# Fitting a minibinder to the K-box domain of grapevine FUL-L

The K-box domain of the Agamous-like MADS-box protein FUL-L, from *Vitis vinifera*, posed a problem of mixed chemistry. Its helices displayed leucines and isoleucines among charged side chains, so a partner had to cover oily surface without stranding charges away from water. The binder was a 70-residue design with two helices.

Nothing was measured at the bench; all structures and effects on binding were computed.

Target sequence: QGNWSMDYPKLTARIEVLQRNLRHFVGEDLDPLSLRELQNLEQQLDTALKRIRTRKNQLMHESISELQKKEKSLVEQNNALAKKVKEKEKV

Starting binder, the first parent sequence: IEKRILKKASEIIEILQEFKELLKAKIEEDDDEEDDEENEKNKKILRKWIKTLDEAQELLKKFIKVLANN

In silico complex, binder last:
Amino acid sequence: QGNWSMDYPKLTARIEVLQRNLRHFVGEDLDPLSLRELQNLEQQLDTALKRIRTRKNQLMHESISELQKKEKSLVEQNNALAKKVKEKEKV
Amino acid sequence: IEKRILKKASEIIEILQEFKELLKAKIEEDDDEEDDEENEKNKKILRKWIKTLDEAQELLKKFIKVLANN
Repeated sequence: QGNWSMDYPKLTARIEVLQRNLRHFVGEDLDPLSLRELQNLEQQLDTALKRIRTRKNQLMHESISELQKKEKSLVEQNNALAKKVKEKEKV
Repeated sequence: IEKRILKKASEIIEILQEFKELLKAKIEEDDDEEDDEENEKNKKILRKWIKTLDEAQELLKKFIKVLANN
């Protein structure tokens, strides 16, 4: 039920842009890179890093939320079973 | 500046590896329940994502080698 499928294309597209830029720099020998080109590349890497971390954190948050829901369900089952045991006890 | 670029590229490689491991774990969690079309669709998306992240990692490693030799 998560919206994982909608978020993947957006991050994938950004990674593909980064890949194209990196392949461009690798193919140009890098000898003539200007300071401006290096600064632009640094910003592209910084943007990619932030976006990848954001998606990783979202995945972790969703996993924690799923575990919390499972815990709540198990607690409710445990309480229901405990109540049945008390009602059936002759003590 | 070049040192900062190398550091950021290395950090991206590391975070991509962590991301790949999370996605692989997610695929393994879903191998039991319902063998239906929704589960299959999700696994295909996750596998495609893992491949994209792996290709990005390999390109970053090549980039680091080129930049460090420069």

## W49V and A68S

The variant carrying W49V and A68S came out level in predicted affinity, and the parent sequence stayed. Binder Trp49 had rested against target Tyr8, Leu11 and Ile15, while binder Ala68 had no lasting contact. The variant could not be placed reliably, leaving its contacts unknown.

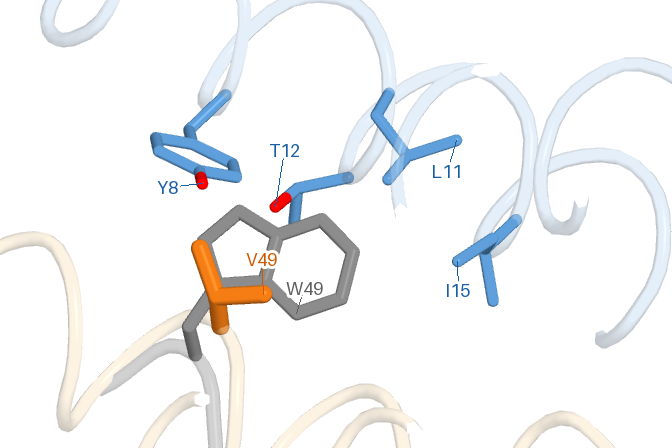
W49V near target Tyr8, Leu11 and Ile15, with the old side chain gray, the new one orange and target residues blue. These views use one predicted model apiece and draw its polar contacts as dashes; some don't hold up in repeat predictions, and the text doesn't count them.

## R4Y and E11M

Here R4Y and E11M lowered predicted binding and were dropped. Binder Arg4 had formed a salt bridge with target Glu42, and binder Glu11 had grazed target Leu49 and Arg53. Removing complementary charges may have hurt, but no dependable structure was available to check.

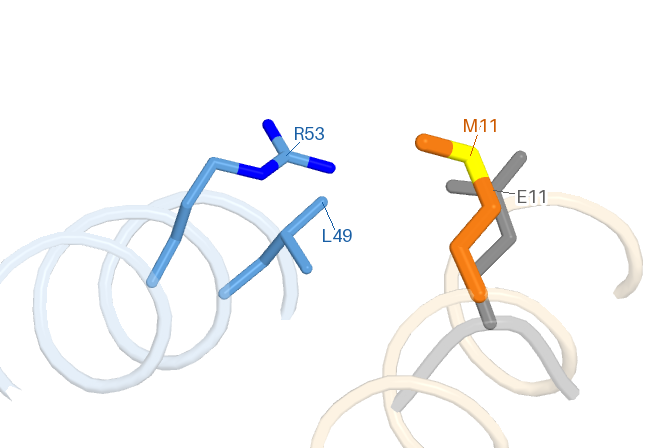
E11M beside target Leu49 and Arg53.

## N70Y

In the model, N70Y made the binder less sticky toward the target, and it was discarded. The binder's terminal Asn70 had only brushed target Asp29 and Asp31. With the variant's placement uncertain, the contacts offered no explanation.

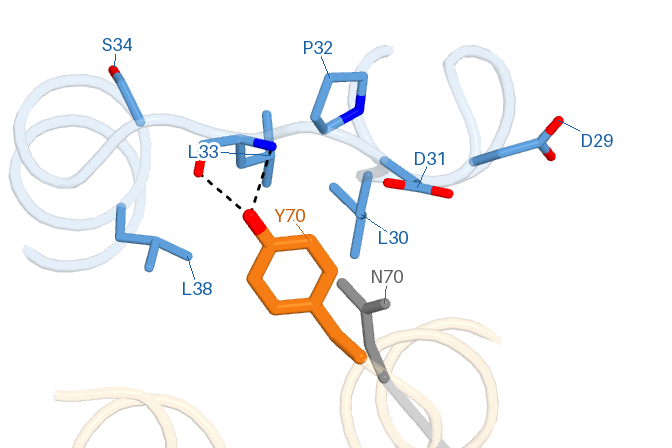
N70Y near target Asp29, Leu30, Asp31 and Pro32.

## W49T

Swapped into the parent sequence, W49T boosted predicted binding and was carried forward. Where tryptophan on the second helix had covered target Tyr8, Leu11 and Ile15, threonine only skimmed target Tyr8 and Thr12. Binder Phe19 and Leu23 now reached that tyrosine, suggesting that the large ring had obstructed them. Size may not have been everything, since the similarly small valine had brought no gain alongside A68S.

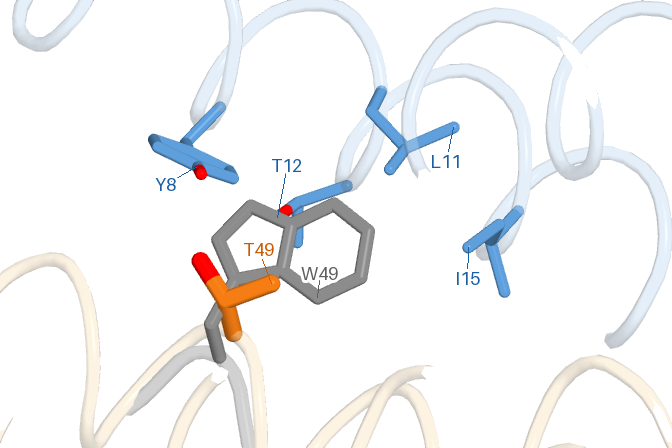
W49T beside target Tyr8, Leu11, Thr12 and Ile15.

## I15E and D30L

With I15E and D30L, the binder's predicted hold became far tighter, and both entered the parent sequence. On the first helix, Ile15 had lain against target Ile52, Arg53 and Lys56, offering nothing to the two positive charges. Glutamate formed salt bridges with both, and binder Glu11 also paired with target Arg53. Binder Leu30 lightly touched target Trp4, whereas aspartate had lacked a steady partner. Charge pairing seemed the likelier cause, although neither replacement was tested alone.

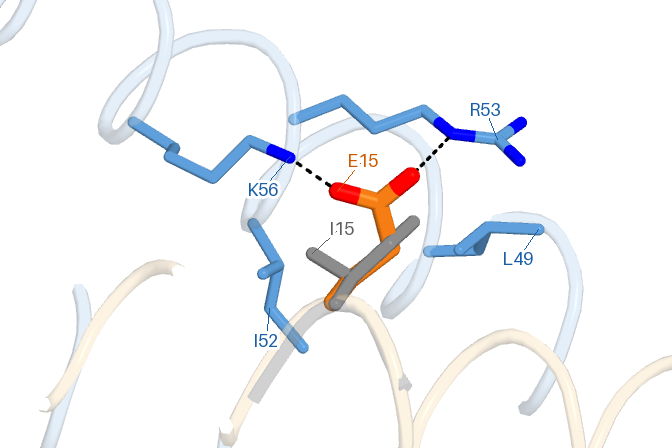
I15E among target Leu49, Ile52, Arg53 and Lys56.

## E18Q and L59T

The E18Q and L59T variant gave parity in predicted affinity and was not kept. Binder position 18 traded its salt bridge with target Lys56 for a hydrogen bond. At binder position 59, threonine lost leucine's contact with target Arg23 but hydrogen-bonded to target Gln19. These exchanges may have roughly cancelled.

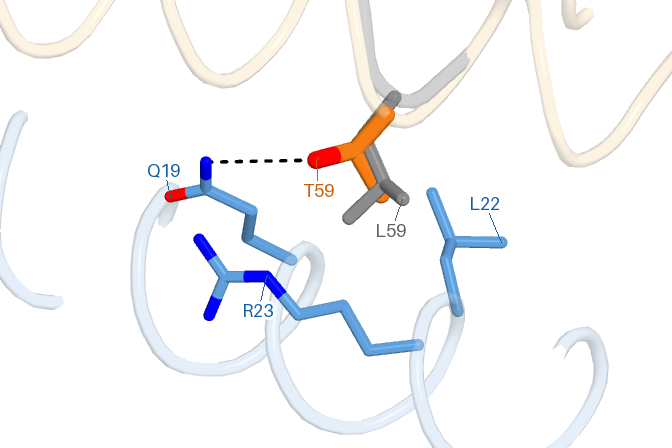
L59T beside target Gln19, Leu22 and Arg23.

## I5W

Here I5W sharply lowered computed binding and was rejected. Binder Ile5 had fitted against target Leu38, Glu42 and Leu45. Tryptophan reached target Leu33 and Leu41 but left Leu45, while binder Ile1 and Glu2 lost target Leu38. The ring probably crowded the start of the helix.

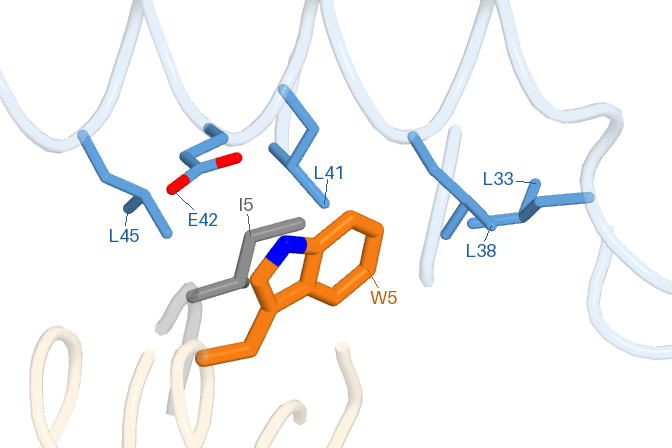
I5W among target Leu33, Leu38, Leu41, Glu42 and Leu45.

## T52W

T52W rendered the modelled binder far less sticky, so threonine stayed. Tryptophan retained the contacts with target Thr12 and Ile15 and added a hydrogen bond to target Gln19. On the other binder helix, however, Glu2, Ile5 and Lys8 each lost a contact, suggesting that local bulk had disturbed the wider fit.

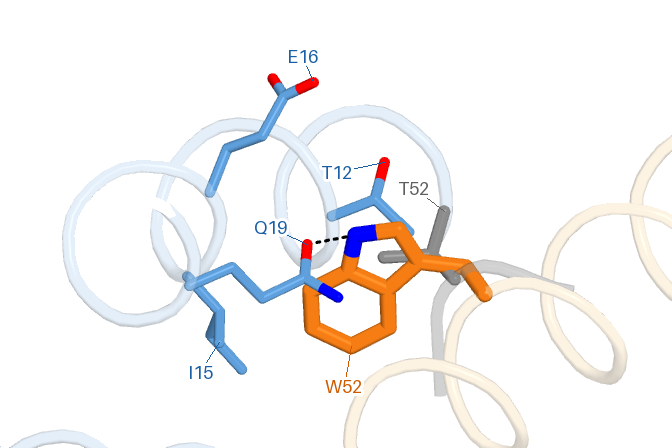
T52W beside target Thr12, Ile15 and Gln19.

## T52E and N70S

Introduced into the parent sequence, T52E and N70S severely impaired predicted binding and were dropped. Binder Glu52 hydrogen-bonded to target Thr12, but lost target Ile15 and sat near the negative target Glu16. Binder position 70 remained marginal. Charge repulsion was a plausible cause, though the pair could not be separated.

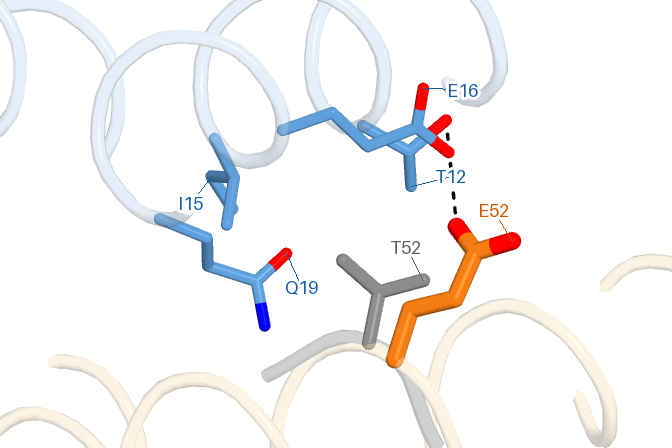
T52E beside target Thr12, Ile15 and Glu16.

## A9L and L46I

With A9L and L46I, the expected hold was looser, and neither was kept. Binder Leu9 met target Leu45 more fully than alanine had. Binder Ile46 retained target Trp4 but lost leucine's contact with target Tyr8. Either crowding at the first site or poorer fit at the second could have contributed.

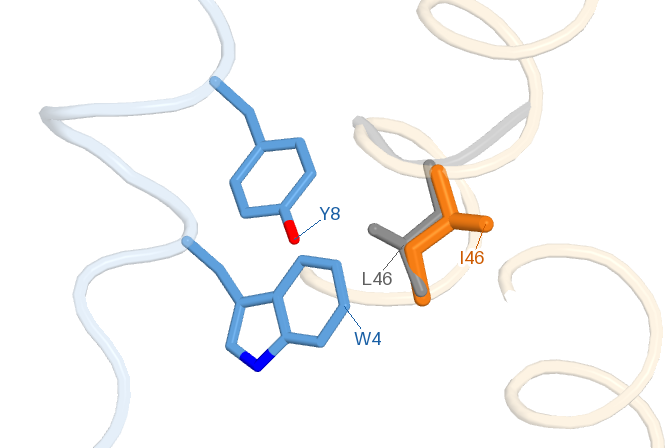
L46I beside target Trp4 and Tyr8.

## L53F

Variant L53F yielded a slight gain in predicted affinity and became the parent sequence. Leucine on the second helix had scarcely reached target Ile15, whereas phenylalanine settled against both target Leu11 and Ile15. The ring appeared to fill spare hydrophobic space.

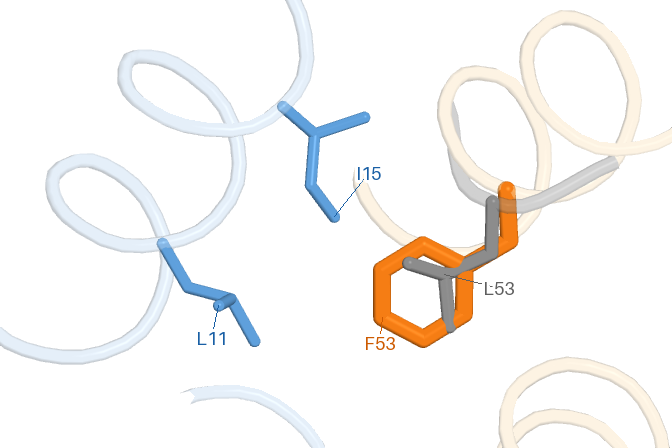
L53F beside target Leu11 and Ile15.

## I5S

Here I5S reduced predicted binding, so isoleucine remained. Serine only grazed target Leu38, Glu42 and Leu45, where isoleucine had packed. Together with I5W, this suggested a need for a medium-sized hydrophobic side chain.

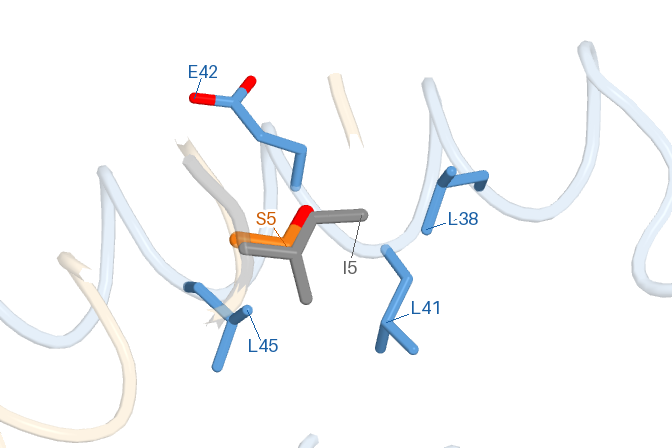
I5S among target Leu38, Glu42 and Leu45.

## L46Y

L46Y left the modelled binder about as sticky as before and was not adopted. Tyrosine kept leucine's contact with target Tyr8 but lost target Trp4. A new hydrogen bond from binder Glu38 to the backbone of target Gly2 may have compensated.

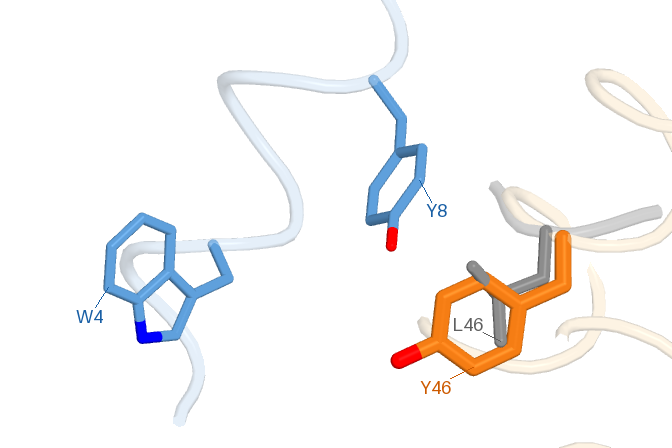
L46Y beside target Trp4 and Tyr8.

## T49F

Placed in the parent sequence, T49F weakened computed binding and was rejected. Threonine had rested on target Thr12; phenylalanine instead engaged target Trp4, Tyr8 and Leu11. Binder Phe19 lost the target Tyr8 contact it had gained with W49T, supporting the inference that a ring at position 49 competed for that surface.

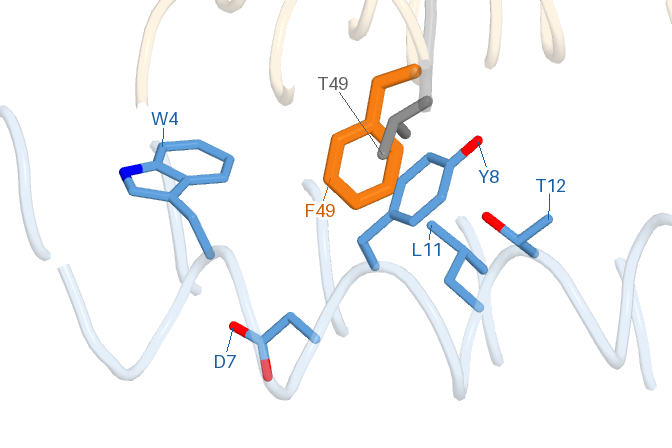
T49F among target Trp4, Tyr8, Leu11 and Thr12.

## L46V and E55Y

After L46V and E55Y, the predicted hold was neither tighter nor looser, and the parent sequence stood. Binder Val46 kept target Trp4 but gave up target Tyr8. Binder Tyr55 lay against target Gln19 and Arg23, where glutamate had hardly made contact, perhaps offsetting that loss.

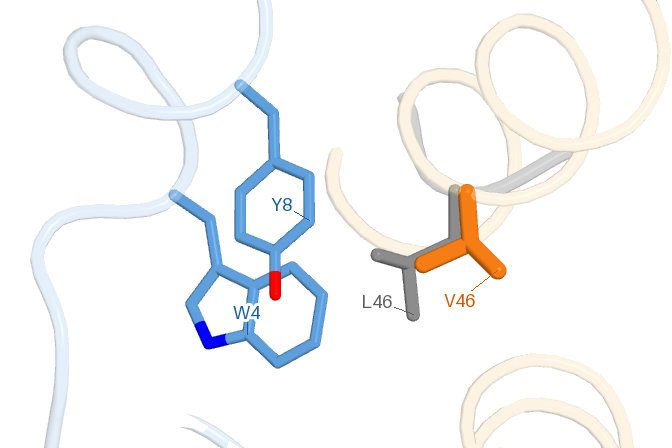
L46V beside target Trp4 and Tyr8.

## F19W and E29Q

The F19W and E29Q variant showed a large loss of predicted affinity and was discarded. Binder Trp19 kept phenylalanine's partners and added a hydrogen bond to the backbone of target Ile52. However, binder position 29 lost its salt bridge with target Lys70, as did binder Lys26 with target Glu66. Added bulk, lost charge pairs or both may have been responsible.

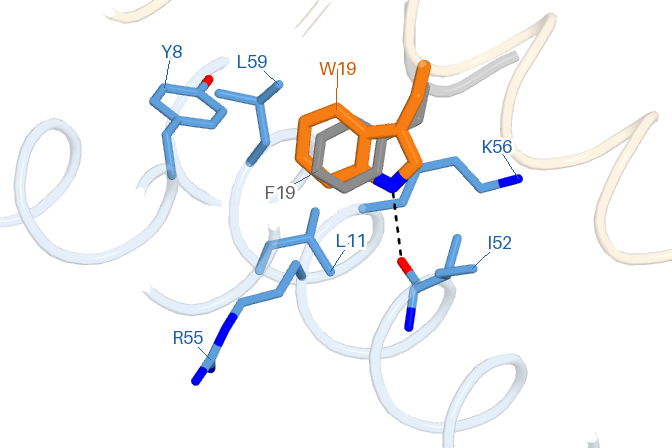
F19W among target Tyr8, Leu11, Ile52, Arg55, Lys56 and Leu59.

## I15E, D30L, W49T and L53F together

The best design combined these four replacements. Its predicted binding was far better than that of the starting binder, with moderate confidence in the modelled interface.

Final sequence: IEKRILKKASEIIEELQEFKELLKAKIEELDDEEDDEENEKNKKILRKTIKTFDEAQELLKKFIKVLANN

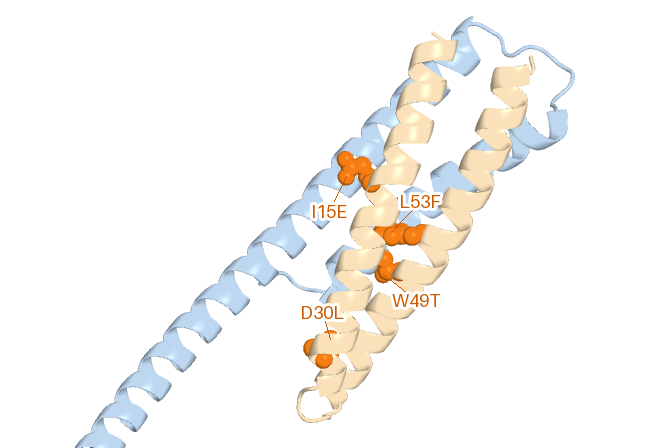
The final complex, with the target pale blue, the binder pale orange and the side chains that differ from the start as orange spheres.

## What this target wants from a binder

The predictions favored a hydrophobic face bordered by matching charges. On the binder's first helix, Ile5, Ile12 and Leu16 followed target Leu38, Leu45, Leu49 and Ile52, while binder Phe19 and Leu23 spanned target Tyr8 and Leu59. On its second, Phe53 covered target Leu11 and Ile15, and binder Leu59, Leu60 and Phe63 gathered around target Leu22.

The favored charge pattern set binder Arg4 and Lys8 opposite the acidic patch of target Glu42 and Asp46, and binder Glu11, Glu15 and Glu18 opposite the basic patch of target Arg53 and Lys56. Binder Lys26 and Glu29 paired with target Glu66 and Lys70, respectively.

Small, neutral threonine suited binder positions 49 and 52. The predictions disfavored aromatic rings at either, and both tryptophan and serine at position 5. Glutamate at 52 and tryptophan at 19 were also suspect, though each was tried only in a pair. Extra bulk helped slightly where there seemed to be room, but often lowered predicted binding when other residues lost their contacts.